Interviewer: The target is primosomal replication protein N from Betaproteobacteria: MNHFTLTAILVSKDAIRFTPAGIPVMHCQLEHSGQANEVGVARKIQMSVEAIAIGPIQKDLEQMDLGAQAVFEGFLAPKTLRNQRLVFHITHIQLKN

The starting nanobody, numbered sequentially along its chain, is: EVQLVESGGGLVQAGGSLRLFCAASGFTTSGFYMAWLRQAPGKRREWVALIYPPGITYYADSVKDRFTISRDNAKNTVSLQMNSLKPEDTAIYFCARLLGDDDELWGQGTQVTVSS

In silico complex, binder last:
Amino acid sequence: MNHFTLTAILVSKDAIRFTPAGIPVMHCQLEHSGQANEVGVARKIQMSVEAIAIGPIQKDLEQMDLGAQAVFEGFLAPKTLRNQRLVFHITHIQLKN
Amino acid sequence: EVQLVESGGGLVQAGGSLRLFCAASGFTTSGFYMAWLRQAPGKRREWVALIYPPGITYYADSVKDRFTISRDNAKNTVSLQMNSLKPEDTAIYFCARLLGDDDELWGQGTQVTVSS
């Protein structure tokens, strides 16, 4: 199973692009600041996550203001078949107050 | 070799149903966005249905509630059930694989013709 949930702030959004087939694509950067338990020890985690919205979910991302916090659901995949750098593929966005 | 092969196209009367199949080889469809696209004569190619790796599906407004995309992981196939077909659905239908915006793979297509 490849399913991840990440609470993050939307830091930047690229302009909408379309694949040759006309499928909408929007790249963005997410920033996570939180804490994780590692072998009984709390560890602060601060990271920038490259993310992408492909298909209709792109409209939800387009409507978010920069600086907004949300819970992002999705999966991880390589950037390309030849570039194994991971990208977070957004499938659901739940805004936080 | 990575390959997508569509089948199931044909001639059908308006109001009828048809099921398309996409057989994938050389990769596992569950790891990719899979799509059905169509291209009518003189028109731009358009996507009609998407299925995401976790199984979430989306449809173009023109086919919503009439078409259903599904994935059979055991057979490594993707299918498109098309109900309540209209003459406007006449097109070549393509199965496509997407990883991101740079990695589209298309099959050769299957013709669907809907007569009035």
């Amino acid at each position: 199973m490849n399913h991840f949930t990440l609470t993050a702030i939307l830091v930047s959004k690229d302009a909408i692009r379309f694949t040759p087939a006309g499928i909408p694509v929007m790249h963005c950067q997410l920033e996570h600041s939180g804490q994780a338990n590692e072998v009984g020890v709390a560890r602060k985690i601060q990271m920038s996550v490259e993310a992408i919205a492909i298909g209709p979910i792109q409209k939800d991302l387009e409507q978010m203001d920069l600086g907004a916090q949300a819970v992002f659901e999705g999966f991880l995949a390589p950037k390309t078949l030849r570039n194994q750098r991971l990208v977070f593929h957004i499938t659901h966005i739940q805004l936080k107050n | 070799e990575v390959q997508l092969v569509e089948s199931g196209g044909g001639l059908v009367q308006a109001g009828g149903s048809l099921r398309l199949f996409c057989a994938a080889s050389g990769f596992t469809t569950s790891g990719f966005y899979m799509a059905w696209l169509r291209q009518a004569p003189g028109k731009r190619r358009e996507w009609v249905a998407l299925i995401y790796p976790p199984g979430i599906t989306y449809y173009a407004d023109s086919v919503k509630d009439r078409f259903t995309i599904s994935r059979d992981n055991a057979k490594n196939t993707v299918s498109l059930q098309m109900n309540s077909l209209k003459p406007e659905d006449t097109a070549i239908y393509f199965c496509a694989r997407l990883l991101g915006d740079d990695d589209e793979l298309w099959g050769q297509g299957t013709q669907v013709t809907v007569s009035s």

Designer: Every structure and binding outcome here comes from computation, not from measurement.

Interviewer: The first mutant of the nanobody is p.Tyr33Phe + p.Tyr58His + p.Asp102Ser. What do the old residues touch?

Designer: Tyr33 in CDR1 rests against the target's Ile54, Phe75 and His89, hydrogen bonding to the histidine. Tyr58 in CDR2 meets target Pro56, and Asp102 in CDR3 grazes target Thr80. The mutant is expected to be a weaker binder, with no reliable placement on the target. Losing Tyr33's hydroxyl may matter, but the swaps can't be separated.

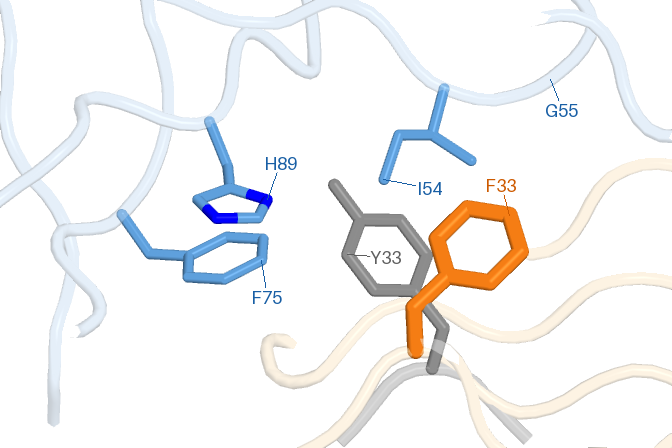
The p.Tyr33Phe swap beside target Ile54, Gly55, Phe75 and His89, with the old side chain gray, the new one orange and target residues blue. Dashes in these pictures mark polar contacts in a single prediction; the description keeps to bonds found in a majority of the models.

Interviewer: What about p.Asp103Ile in CDR3?

Designer: Asp103 only brushes the target's Lys79, Thr80 and Leu81, yet we expect a much weaker binder. The complex is too uncertain to read contacts from. Perhaps the loop needs a polar residue here.

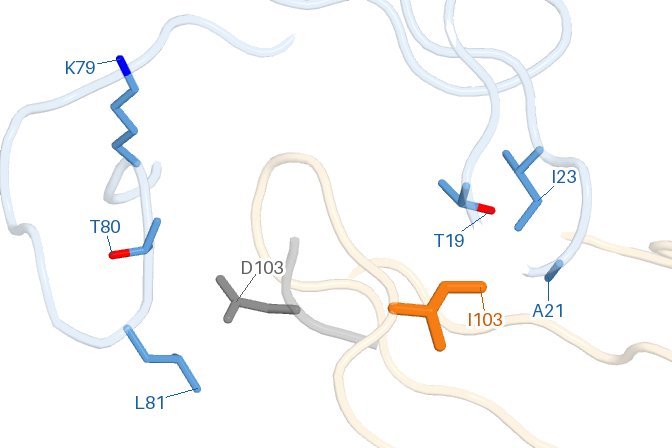
The p.Asp103Ile swap, laid onto the baseline's pose, near target Thr19, Ala21, Ile23, Lys79, Thr80 and Leu81.

Interviewer: And its neighbour, with p.Glu104Phe?

Designer: Glu104 hydrogen bonds to target Thr19 and lies against it and Pro20. This mutant is expected to be a stronger binder and becomes the baseline. Phe104 covers target Thr19, Pro20 and Ala21, a largely nonpolar turn that probably suits a ring better than a charge. The nanobody's Trp47 also gains a backbone-to-backbone hydrogen bond with target Ala21, while its Leu98 shifts from target Ile23 to Ile54.

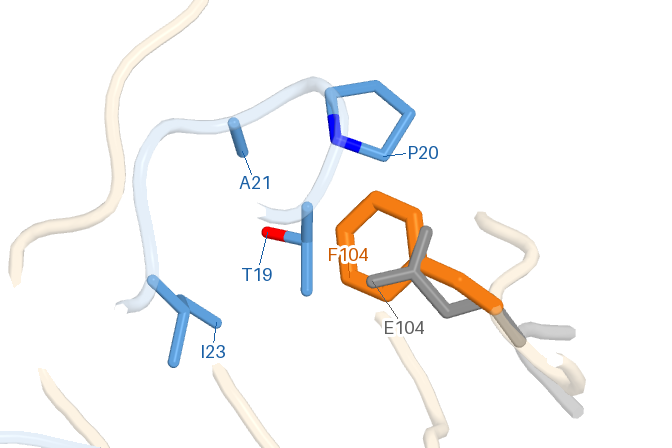
The p.Glu104Phe swap beside target Thr19, Pro20, Ala21 and Ile23.

Interviewer: How does p.Ile56Asn + p.Tyr58Thr + p.Phe104Val compare?

Designer: In CDR2, Ile56 sits against target Thr91 and Tyr58 against target Pro56, while Phe104 covers that turn. A much weaker binder is expected. Asn56 hardly reaches Thr91, Thr58 keeps Pro56, and Val104 lets go of Thr19. The nanobody's Trp47 also loses its backbone bond. Reduced nonpolar coverage is a plausible cause, though no swap can be singled out.

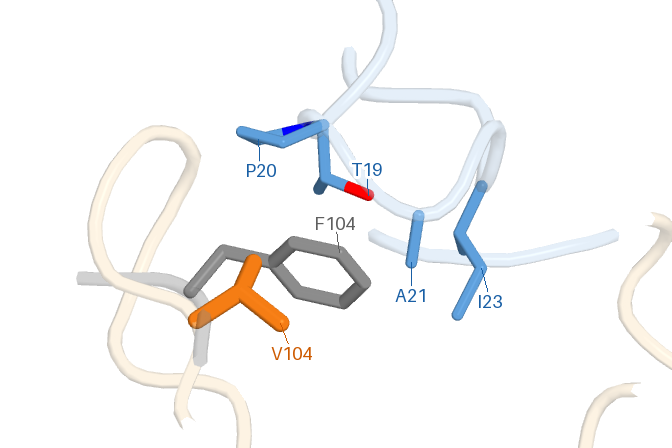
The p.Phe104Val swap beside target Thr19, Pro20, Ala21 and Ile23.

Interviewer: What happens with p.Gly100Met in CDR3?

Designer: Gly100 just skims target Ile54. With methionine, the nanobody is expected to be a far weaker binder. Met100 makes only glancing contact with target Ile52, Lys79 and His89, and the framework's Trp106 comes away from target Pro20. The long side chain may disturb the loop without finding a snug home.

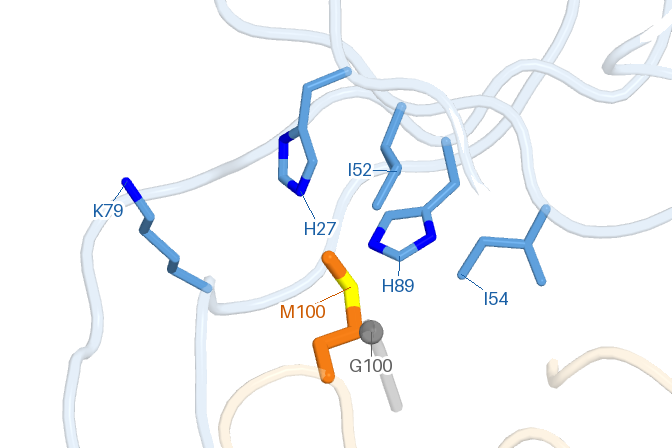
The p.Gly100Met swap among target His27, Ile52, Ile54, Lys79 and His89.

Interviewer: And p.Leu50Val, in CDR2?

Designer: In the baseline, Leu50 lightly touches the target's Ile23, Gly55 and Pro56. The expectation is a much weaker binder, and no dependable pose emerges. Such slight contacts don't explain the drop, though leucine might support the nanobody's surrounding side chains.

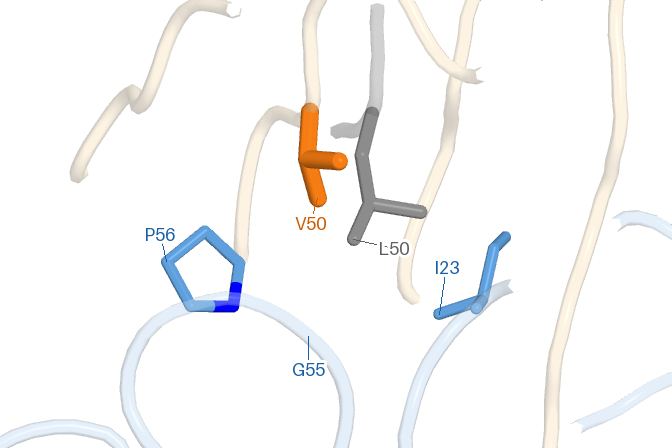
The p.Leu50Val swap near target Ile23, Gly55 and Pro56.

Interviewer: What does p.Gly100Asp do?

Designer: It replaces the same glycine at the edge of target Ile54. This too is expected to be a far weaker binder, with its position on the target unresolved. Since both methionine and aspartate fare badly, I suspect limited room, and here the extra charge beside an already acidic stretch of CDR3 may add to the cost.

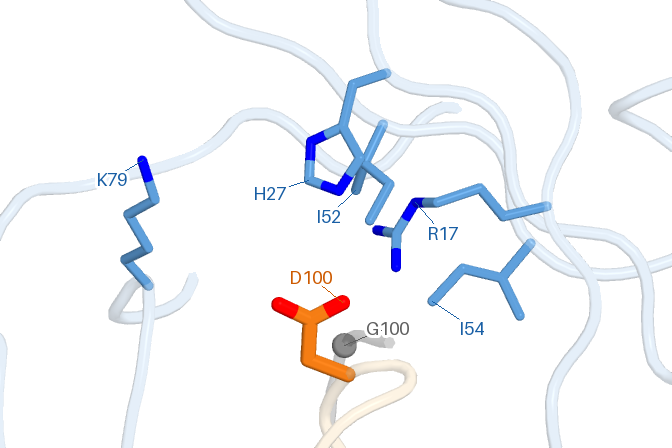
The p.Gly100Asp swap among target Arg17, His27, Ile52, Ile54 and Lys79.

Interviewer: Take p.Thr29Val + p.Gly100Ser + p.Asp101Met.

Designer: Thr29 in CDR1 has no lasting target contact, and Gly100 skims target Ile54. Asp101 forms a salt bridge with target Arg17, hydrogen bonds to His27 and leans on Val25. We expect a stronger binder, so all three swaps enter the baseline.

Val29 stays off the target, Ser100 grazes target Ile54 and Lys79, and Met101 stretches across target Arg17, Phe18, Thr19 and Val25. The nanobody's Tyr52 gains a hydrogen bond to the backbone of target Ile57, although its Phe32 leaves target Leu81. Methionine's packing along the strands may outweigh the lost salt bridge, but the credit belongs to the set.

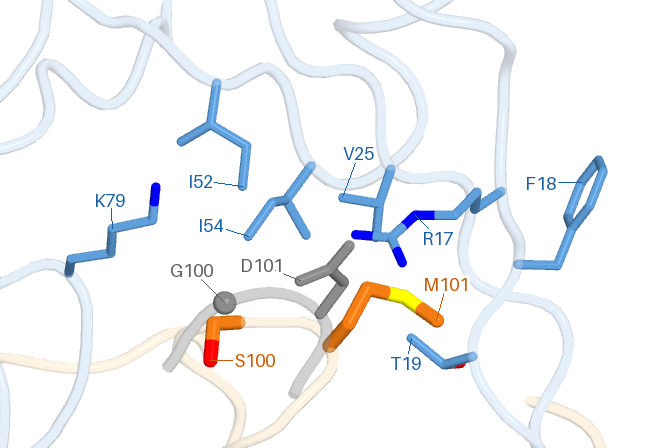
The p.Asp101Met and p.Gly100Ser swaps with target Arg17, Phe18, Thr19, Val25, Ile52, Ile54 and Lys79.

Interviewer: How about p.Tyr33His?

Designer: Tyr33 still rests on target Ile54, Phe75 and His89, with its hydrogen bond to His89. The mutant is expected to be a much weaker binder. His33 touches the same residues but lacks that bond, and the nanobody's Tyr52 loses target Ile57. Both replacements of Tyr33 remove the hydroxyl, which suggests that a ring alone isn't enough.

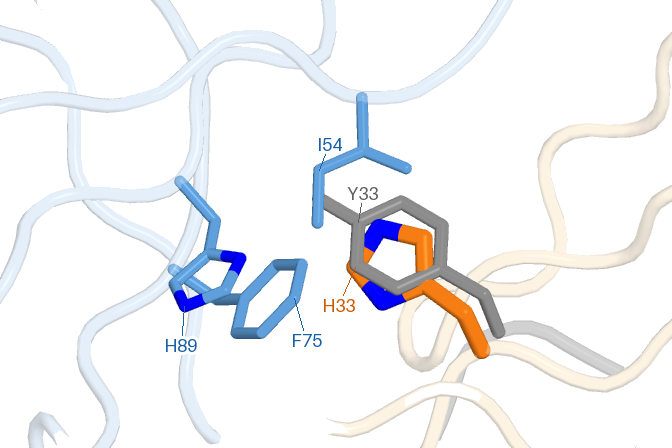
The p.Tyr33His swap beside target Ile54, Phe75 and His89.

Interviewer: What is the picture for p.Tyr52Lys + p.Leu98Ile + p.Met101Phe?

Designer: Tyr52 hydrogen bonds to the backbone of target Ile54 and Ile57, and lies against Ile57 and Thr91. Leu98 in CDR3 contacts target Thr19, Ile23 and Ile54, while Met101 spans Arg17, Phe18, Thr19 and Val25. A far weaker binder is expected, without a credible pose. Lysine is unlikely to reproduce tyrosine's packing and bonding, but either change of shape in CDR3 could also be responsible.

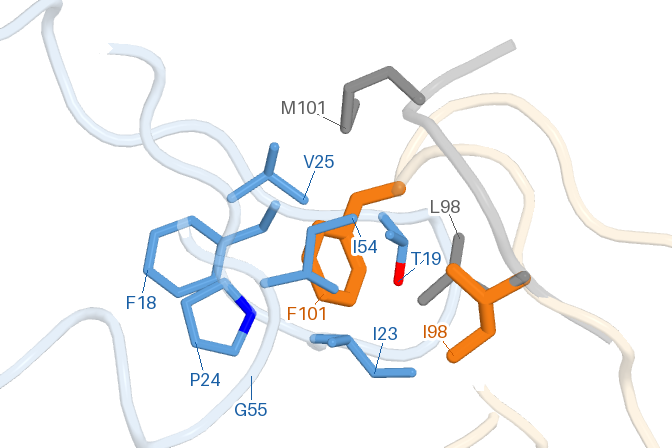
The p.Met101Phe and p.Leu98Ile swaps, laid onto the baseline's pose, with target Phe18, Thr19, Ile23, Pro24, Val25, Ile54 and Gly55.

Interviewer: And p.Tyr58Phe?

Designer: Tyr58 lies against Pro56, in a helix of the target. This is expected to be a comparable binder, and the baseline keeps tyrosine. Phe58 makes the same contact, so the hydroxyl seems dispensable here.

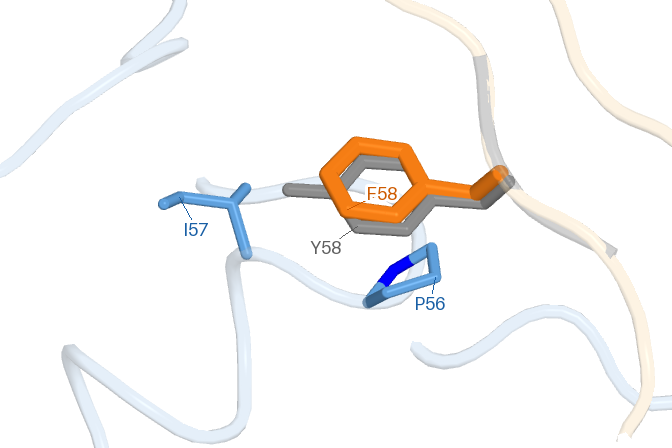
The p.Tyr58Phe swap beside target Pro56 and Ile57.

Interviewer: What comes of p.Phe104Trp?

Designer: Phe104 now contacts target Thr19, Pro20, Ala21 and Ile23. With tryptophan we expect a much weaker binder. Trp104 keeps only Pro20, the nanobody's Leu98 loses target Ile54, and Tyr52 loses its bond to target Ile57. The larger ring probably can't settle against the turn.

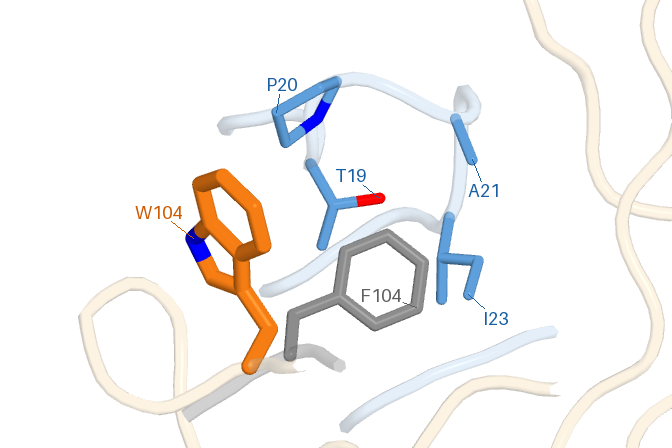
The p.Phe104Trp swap beside target Thr19, Pro20, Ala21 and Ile23.

Interviewer: And p.Phe104Val on its own?

Designer: It replaces that same ring on the target's turn. Again the nanobody is expected to be a far weaker binder, this time with no trustworthy arrangement of the pair. Valine is probably too short to cover the patch, so shape seems to matter as well as hydrophobicity.

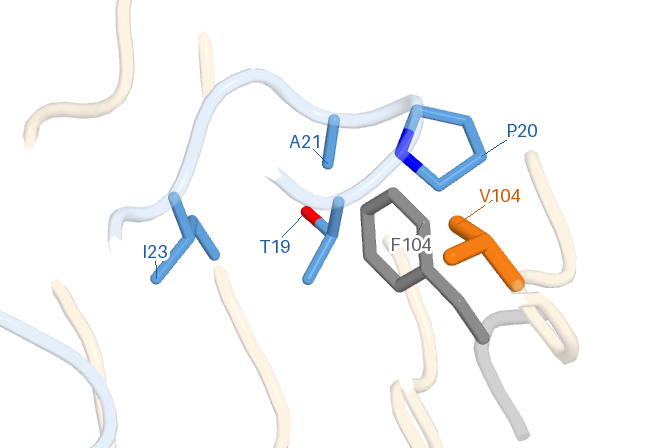
The p.Phe104Val swap near target Thr19, Pro20, Ala21 and Ile23.

Interviewer: What about p.Asp103Leu?

Designer: In this baseline Asp103 has no persistent target contact. The mutant is expected to be a much weaker binder. Leu103 does reach target Thr80 and Leu81, but the nanobody's Leu98 loses target Ile54, Leu99 loses target His89, and Tyr52 loses its bond to target Ile57. Taken with the isoleucine result, this suggests that aspartate helps maintain the loop's shape.

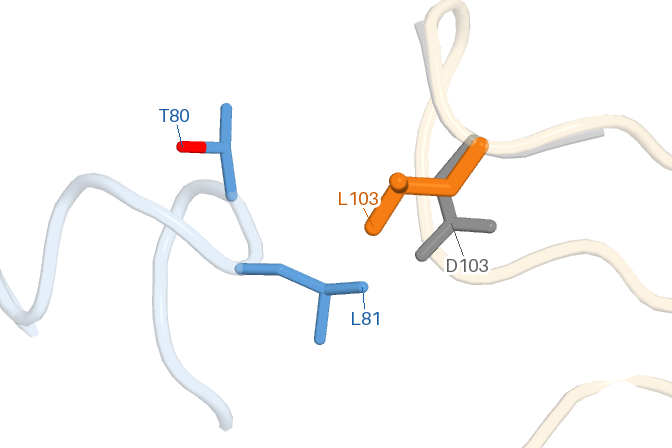
The p.Asp103Leu swap beside target Thr80 and Leu81.

Interviewer: How does p.Asp102Gln fare?

Designer: Asp102 likewise makes no regular contact with the target. A stronger binder is expected, and this becomes the baseline. Gln102 settles against target Thr80. The nanobody's Phe32 and Leu99 now pack against target Leu81, though Leu99 leaves His89, and Asp103 hydrogen bonds to Leu81's backbone. A longer, neutral side chain may let CDR3 draw closer to this target loop.

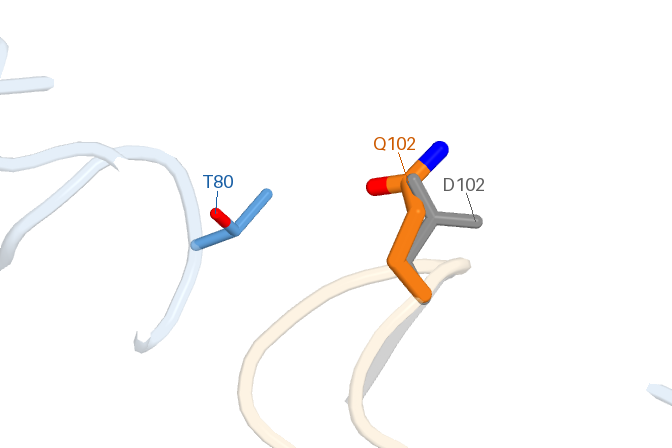
The p.Asp102Gln swap beside target Thr80.

Interviewer: And p.Tyr58Val + p.Gln102His + p.Phe104Ile?

Designer: Tyr58 meets target Pro56, Gln102 meets target Thr80, and Phe104 covers target Thr19, Pro20, Ala21 and Ile23. We expect a far weaker binder, and its pose is unclear. Losing Phe104 is a reasonable suspect given the valine result, but the other swaps may contribute.

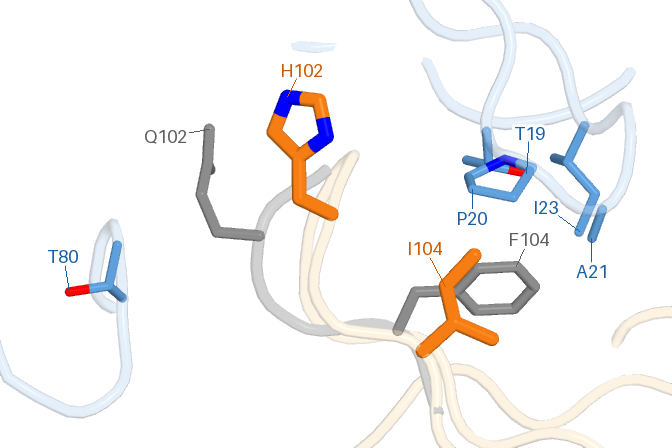
The p.Phe104Ile and p.Gln102His swaps with target Thr19, Pro20, Ala21, Ile23 and Thr80.

Interviewer: Which design comes out best overall?

Designer: The one carrying p.Thr29Val + p.Gly100Ser + p.Asp101Met + p.Asp102Gln + p.Glu104Phe. It is expected to be a much stronger binder than the start, and its interface is modelled with confidence.

Its sequence is: EVQLVESGGGLVQAGGSLRLFCAASGFTVSGFYMAWLRQAPGKRREWVALIYPPGITYYADSVKDRFTISRDNAKNTVSLQMNSLKPEDTAIYFCARLLSMQDFLWGQGTQVTVSS

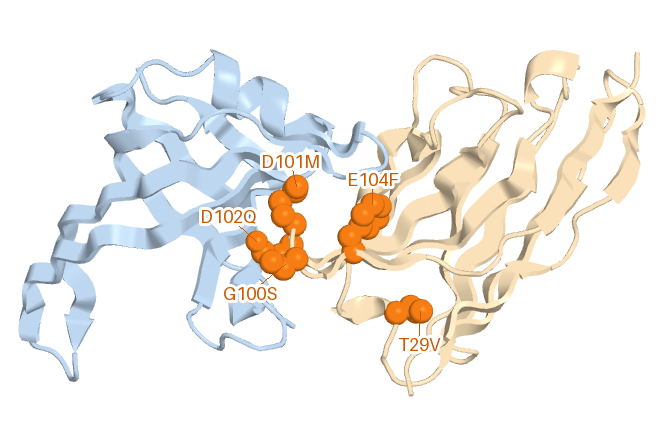
The whole final complex, with the target pale blue, the nanobody pale orange and side chains that differ from the start as orange spheres.

Interviewer: So what does this target want from a binder?

Designer: The predictions favor nonpolar coverage of the target from Arg17 to Val25. That means phenylalanine at nanobody position 104, supported by Leu98, Met101 and the framework's Leu37, Trp47 and Trp106, though methionine's benefit is never isolated. They favor Tyr33 against target Ile54, Phe75 and His89, and Tyr52 bonding to the backbone of target Ile54. Either tyrosine or phenylalanine at nanobody position 58 suits target Pro56. Against the target's Thr80 and Leu81, they favor neutral, polar Gln102 beside a retained Asp103.

On the nanobody, they argue against valine or tryptophan at 104, histidine at 33, branched hydrophobic residues at 103, shortening Leu50 to valine, and methionine or aspartate at 100, where small glycine or serine fits. Even residues that hardly touch the target can be costly to change in these models.